# Nanobody mutations against PilT

The target was the twitching motility protein PilT from Clostridia.

Target sequence: MVTDMLKLFIGVKGSGKTKSLIDLVNKAVEASEGSVVCIEKGIKLRYDVNYRCRLINVDEYFVFDAGALYGFIAGILASNHDVTHVFVDSALRICNNDRDAFEKLLLSLDELSDSHKVDIVMTSSLPVEDADDIIKRYI

Starting nanobody, numbered sequentially along the chain: EVQLVESGGGLVQPGGSLTLSCAASGFTFSDRLMAWYRQAPGKKRELVAFITVDGFTFYMDSVKGRFTISRDNAKNSVYLQMNSLRAEDTAVYYCAALDLFTMEASWGQGTLVTVSS

Computed backbone of the complex, before any changes:
Amino acid sequence: MVTDMLKLFIGVKGSGKTKSLIDLVNKAVEASEGSVVCIEKGIKLRYDVNYRCRLINVDEYFVFDAGALYGFIAGILASNHDVTHVFVDSALRICNNDRDAFEKLLLSLDELSDSHKVDIVMTSSLPVEDADDIIKRYI
Amino acid sequence: EVQLVESGGGLVQPGGSLTLSCAASGFTFSDRLMAWYRQAPGKKRELVAFITVDGFTFYMDSVKGRFTISRDNAKNSVYLQMNSLRAEDTAVYYCAALDLFTMEASWGQGTLVTVSS
Repeated sequence: MVTDMLKLFIGVKGSGKTKSLIDLVNKAVEASEGSVVCIEKGIKLRYDVNYRCRLINVDEYFVFDAGALYGFIAGILASNHDVTHVFVDSALRICNNDRDAFEKLLLSLDELSDSHKVDIVMTSSLPVEDADDIIKRYI
Repeated sequence: EVQLVESGGGLVQPGGSLTLSCAASGFTFSDRLMAWYRQAPGKKRELVAFITVDGFTFYMDSVKGRFTISRDNAKNSVYLQMNSLRAEDTAVYYCAALDLFTMEASWGQGTLVTVSS
């Protein structure tokens, strides 16, 4: 358990993070009275997520670092007040594997999720033994 | 058909200023997030700034404090005021109309900004 509204799933490649995210996305679509957004890098989740989820490929918007990813999420929330959930697959990879920038992003998104009352759920390929105190807040 | 036409690019000296304009047609302008991107030779296209329908603005750190994005919904236009220009600001600047929710993006043809002595 982390903050009320920001959660991070970590683990090595093949540990089931993406499958867990897909299940949560599809459950959120069924339960939510608002909009559910899922952000990914590449085109890999299209056939697994419910069509009512707004599936966004960040490559089409040239999101290549943590600063751009924060702006993208903030822009979504500022533009669409009915969003209840934001899911981000492979968040560290979207942040160009910049661990320091990723951890600063987590802190910023924690504040953003609280202020907008939106659940934010992310995955990252990071071995559990590599989690430091900041990462451990959200797993 | 969506059309975005950028103007205002040109040659300017370091420390100078330039205003880019983007005229939009073919969609409901007041409903779209408007953005400026840029692409320097040999580099990837990158976000510069955006402005939402409600007037929320976002700037990448590289331009924060020097550039200002604004929109005029009555004229279907978005602007980028660029101050304190540097050589690394040299790029083709693109206007974009983004719908981050439906995955729709429309792009202009670009306007070249060259910052050189």

All structures and binding outcomes here were computed, and none was measured.

## L33Y

Under L33Y, interaction with the target was predicted to be strongly disfavoured. In the starting design, the first baseline, CDR1 residue L33 only grazed target G75 and S79. The mutant could not be placed reliably, perhaps because tyrosine was too bulky to sit against that helix.

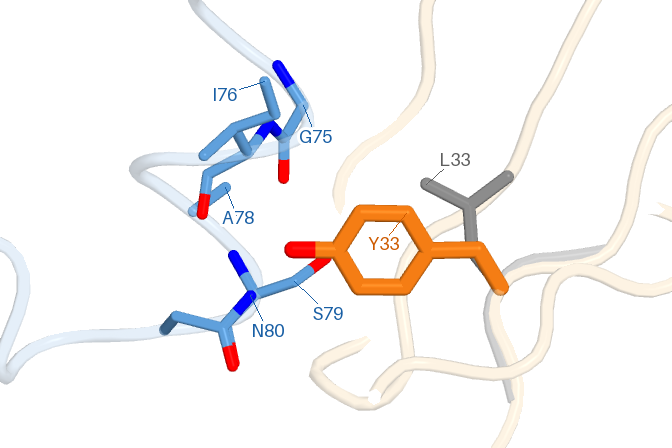
L33Y overlaid on the earlier pose near target G75 and S79, with the old side chain gray, the new one orange and target residues blue. In every panel, a dashed line is a polar contact in that particular model; the description keeps to bonds found in a majority of the models.

## L100T

The L100T mutant gained predicted affinity and became the baseline. In CDR3, leucine had rested against target Y61, F72 and I76, whereas threonine touched target S79 and made a backbone hydrogen bond to N80.

Binder M103 now reached target F72 and I76, suggesting that the smaller residue made room for it. That apparently outweighed lost contacts between binder F56 and target A74, and between binder F101 and target R54.

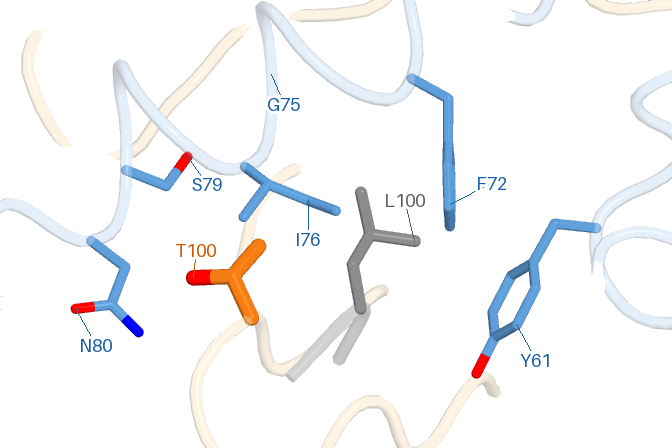
L100T beside target Y61, F72, I76, S79 and N80.

## M103V

M103V probably bound far worse, according to the prediction. This CDR3 methionine had touched target R54, I56, F72 and I76, while its backbone hydrogen-bonded to Y61. No dependable pose emerged with valine, whose short, branched side chain likely could not span those residues.

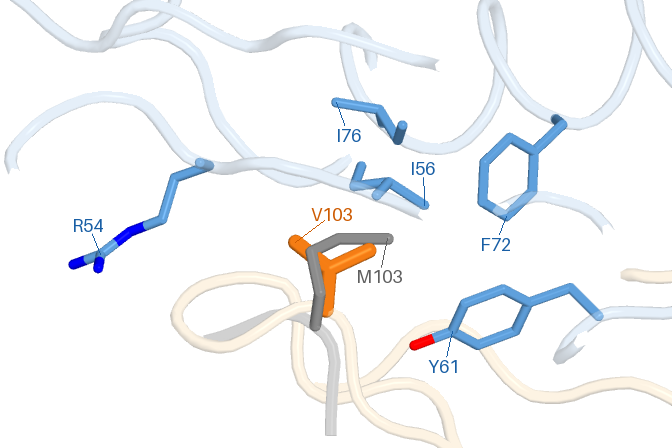
M103V among target R54, I56, Y61, F72 and I76.

## T100S

With T100S, modelled binding was heavily disfavoured. Threonine had contacted target S79 and N80, but the mutant's placement was uncertain. Serine keeps the hydroxyl and lacks only a methyl group, so that methyl may have supported packing or loop shape.

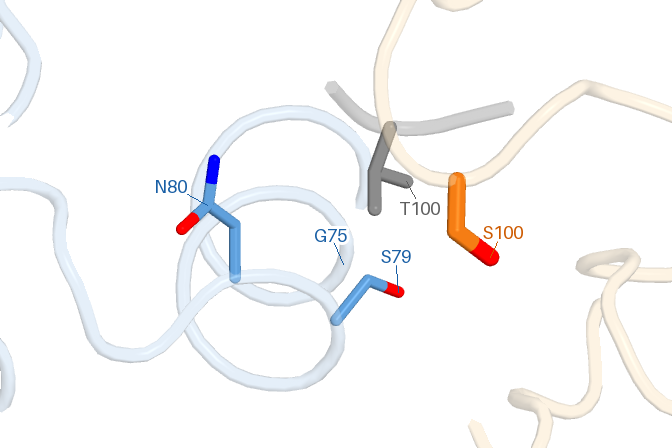
T100S near target G75, S79 and N80.

## F50Y

F50Y lost much of the baseline's predicted affinity. The CDR2 phenylalanine had lain over target G71 and G75, where the absence of side chains exposes the helix backbone. The mutant had no convincing pose, possibly because this close fit left no room for a hydroxyl.

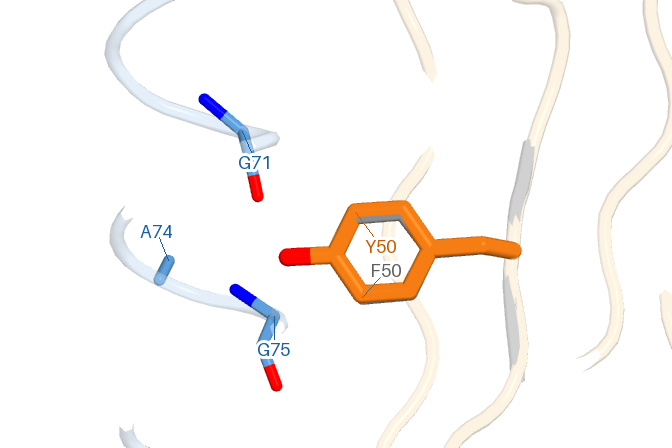
F50Y overlaid on the earlier pose at target G71, A74 and G75.

## L33R/F50L

L33R/F50L was expected to bind far worse. Both binder residues had touched target G75, with F50 also covering G71, and the mutant could not be positioned with confidence. A long, charged arginine may have suited this surface poorly, though the pair did not separate the two effects.

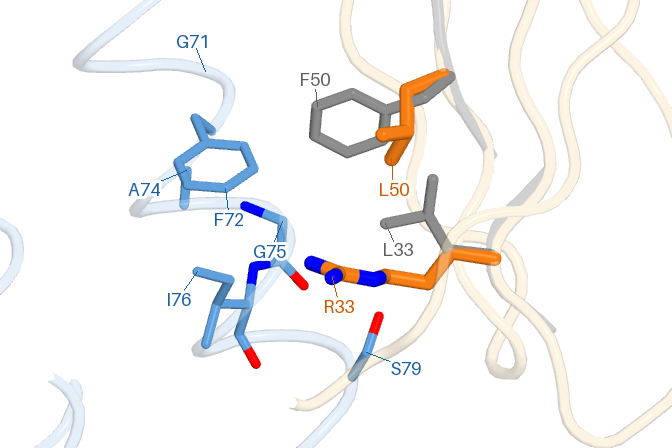
L33R/F50L overlaid on the earlier pose near target G71, G75 and S79.

## T100Y/T102Y

Under T100Y/T102Y, the computed interaction was strongly disfavoured. Binder T100 had engaged target S79 and N80, while binder T102 only brushed target R54. No reliable pose remained. Two new rings could have crowded CDR3, but neither could be blamed individually.

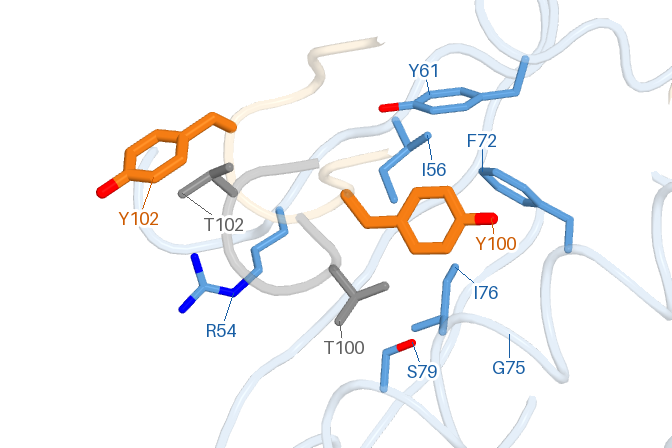
T100Y/T102Y near target R54, I76 and S79.

## F50A/F101H

The F50A/F101H mutant suffered a large loss of predicted affinity. Alanine gave up the packing on target G71 and G75. In CDR3, histidine kept phenylalanine's contact with target N80, adding a hydrogen bond to it and a backbone hydrogen bond to target R54.

Nearby contacts shifted too: binder F58 traded target Y70 for G67 and A68, and binder F56 left target A78. The new bonds may have been too little compensation for uncovering the glycines.

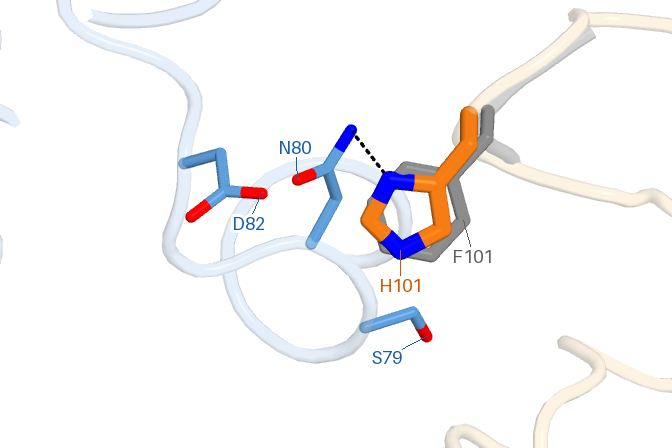
The F101H mutation beside target S79, N80 and D82.

## M103L

M103L probably bound worse, by the computed ranking. Leucine kept the contact with target I56 and the backbone hydrogen bond to Y61, and picked up V37, but lost R54, F72 and I76. Hydrophobicity alone seemed insufficient without methionine's flexible reach.

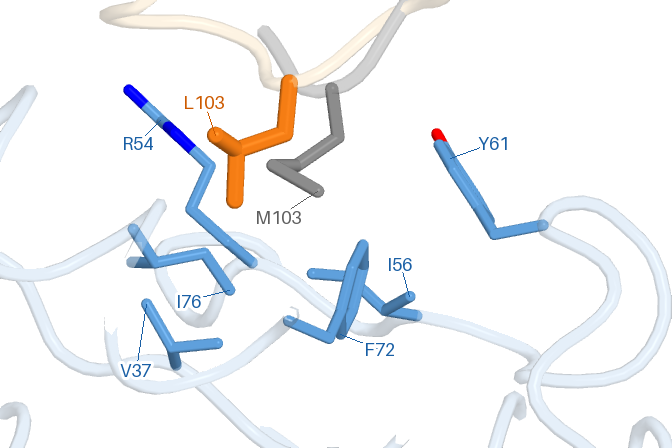
M103L among target V37, R54, I56, Y61, F72 and I76.

## A105L

With A105L, predicted binding was strongly favoured, and L100T/A105L became the baseline. Both alanine and leucine at this CDR3 position touched target Y61. The partner was unchanged, so the contacts alone did not explain the gain, though leucine plausibly covered more of the aromatic ring.

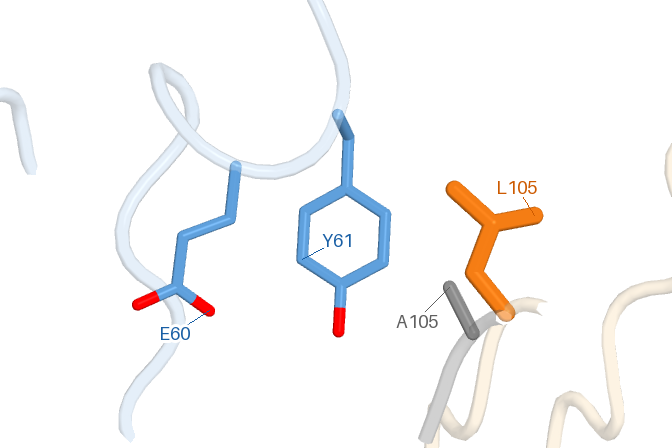
A105L beside target E60 and Y61.

## L98V/T102E

L98V/T102E lost a great deal of modelled affinity. In CDR3, L98 had leaned on target Y61 and T102 had skimmed target R54, but neither replacement held a lasting contact. Valine may have been too short, and glutamate formed no stable salt bridge with the arginine. Their separate costs were unresolved.

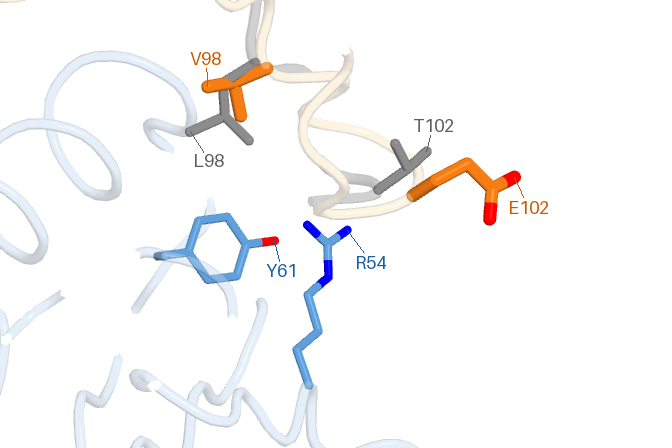
L98V/T102E near target R54 and Y61.

## F101D/M103L

F101D/M103L was predicted to bind far worse. The backbone hydrogen bonds to target R54 and Y61 survived, but leucine packed against only target I56 and I76, where methionine had also reached R54, Y61 and F72. M103L had already fared worse alone, and aspartate may have added a penalty.

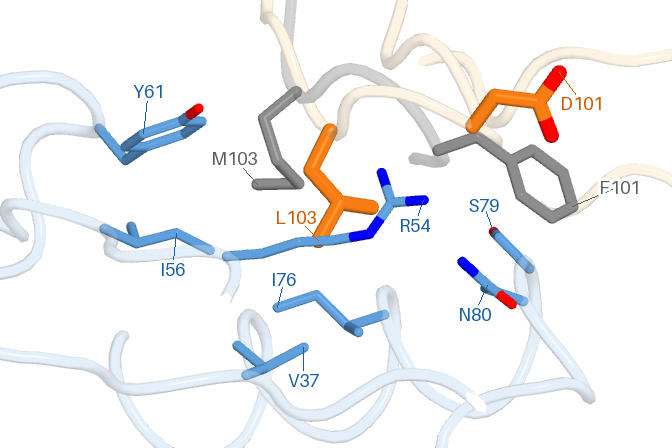
F101D/M103L near target R54, I56, Y61 and I76.

## T100G/F101D

Under T100G/F101D, the modelled interaction was sharply disfavoured. Glycine lost threonine's contact with target S79 and merely grazed N80, while aspartate retained the backbone bond to target R54. Binder M103 also stopped packing against target Y61 and F72, hinting that the pair had loosened the loop.

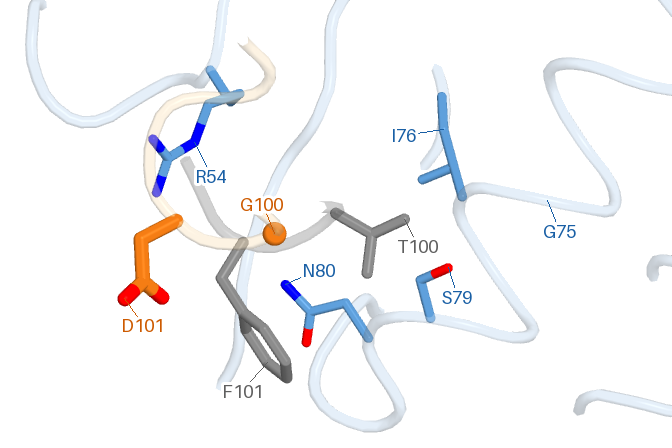
T100G/F101D near target R54, S79 and N80.

## L98M

The L98M mutant dropped steeply in predicted affinity. Leucine's packing against target Y61 dwindled to a glancing touch, and binder M103 lost target R54. Leucine's particular shape appeared to matter, since another hydrophobic residue of similar size could not replace it.

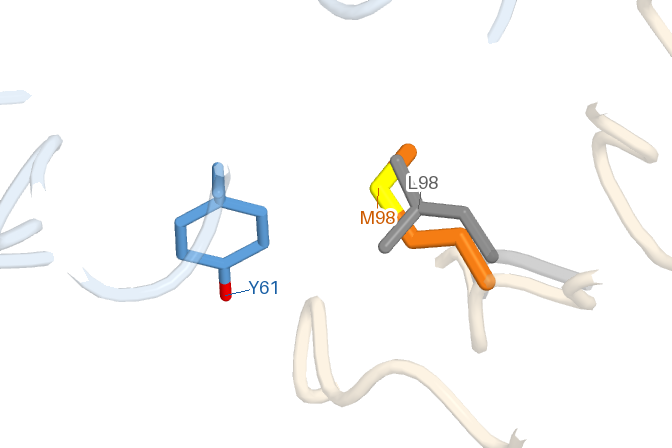
L98M beside target Y61.

## T102F

T102F likely bound worse, as modelled. Threonine's faint contact with target R54 disappeared, phenylalanine found no consistent partner, and binder M103 again lost target R54. The ring seemed to disturb its neighbour without adding any packing of its own.

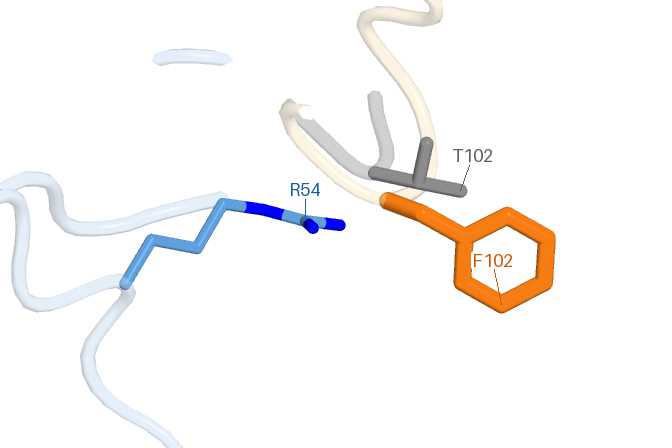
T102F beside target R54.

## F50L/F101W

With F50L/F101W, predicted binding was favoured, and both mutations joined the baseline. Leucine only skimmed target G71 and G75, where phenylalanine had packed, but binder F56 gained target G75 and binder F58 gained target G67.

Tryptophan kept the backbone hydrogen bond to target R54 and added packing against N80. The larger ring, the adjustment around CDR2 or both could have been responsible, as neither mutation was tested alone.

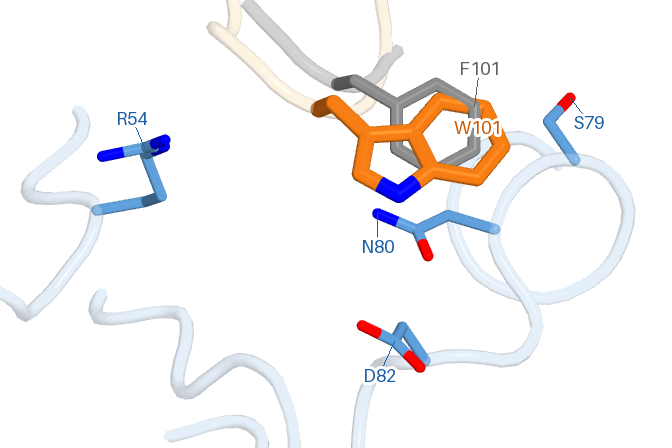
The F101W mutation near target R54, S79, N80 and D82.

## T52Y

T52Y lost predicted affinity by a wide margin. This CDR2 threonine had sat against target G75, and the mutant yielded no trustworthy pose. As at binder position 33, tyrosine probably needed more room than the helix allowed.

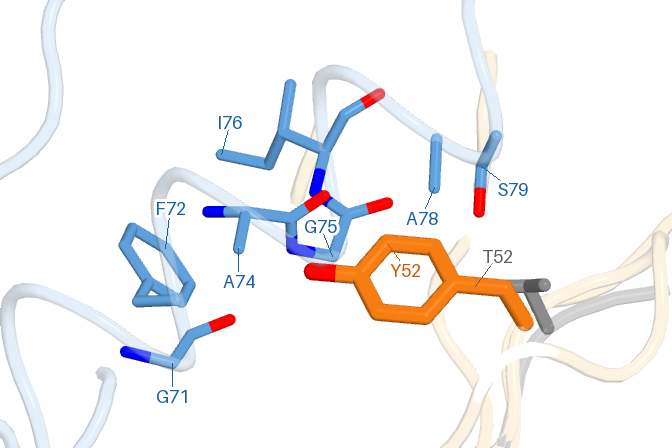
T52Y overlaid on the earlier pose near target G71, G75 and S79.

## What the predictions favour against PilT

The best design was F50L/L100T/F101W/A105L, predicted to bind far better than the start and modelled with a confident interface.

Final sequence: EVQLVESGGGLVQPGGSLTLSCAASGFTFSDRLMAWYRQAPGKKRELVALITVDGFTFYMDSVKGRFTISRDNAKNSVYLQMNSLRAEDTAVYYCAALDTWTMELSWGQGTLVTVSS

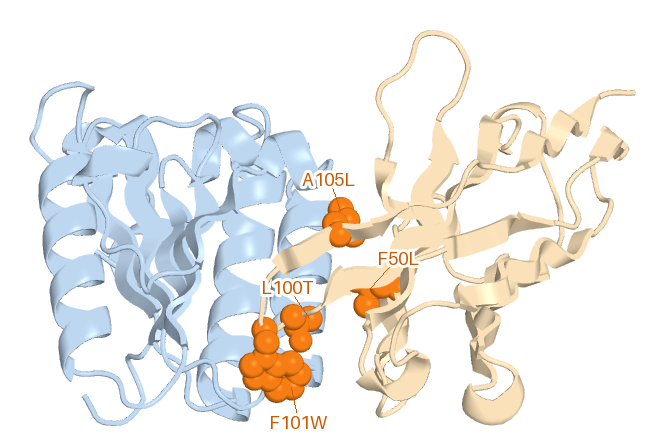
The final complex, with the target pale blue, the binder pale orange and side chains that differ from the start as orange spheres.

The predictions favour hydrophobic cover around target Y61 and F62. Binder leucines 98 and 105 met Y61, and framework Y37 hydrogen-bonded to its backbone. Binder Y37, R45 and W107, which were never varied, lay against target F62.

At the CDR3 tip, they favour methionine at 103, long enough to bridge target R54 and I56 on a strand and F72 and I76 on a helix. Beside it, compact threonine did best at 100, and the best designs kept an aromatic residue at 101. Backbone hydrogen bonds tied this loop to target R54, Y61 and N80.

Along the target helix bearing G71 and G75, they favour a close fit: modest side chains at binder 33 and 52, with the unvaried F56, F58 and M60 packed alongside. Binder position 50 suited phenylalanine, or leucine when paired with W101.

In the binder, the predictions argue against tyrosine at 33, 50 or 52, serine at 100, phenylalanine at 102, methionine at 98 and shorter, branched residues at 103. Every mutant that introduced a charge also fared far worse, although each carried a second mutation.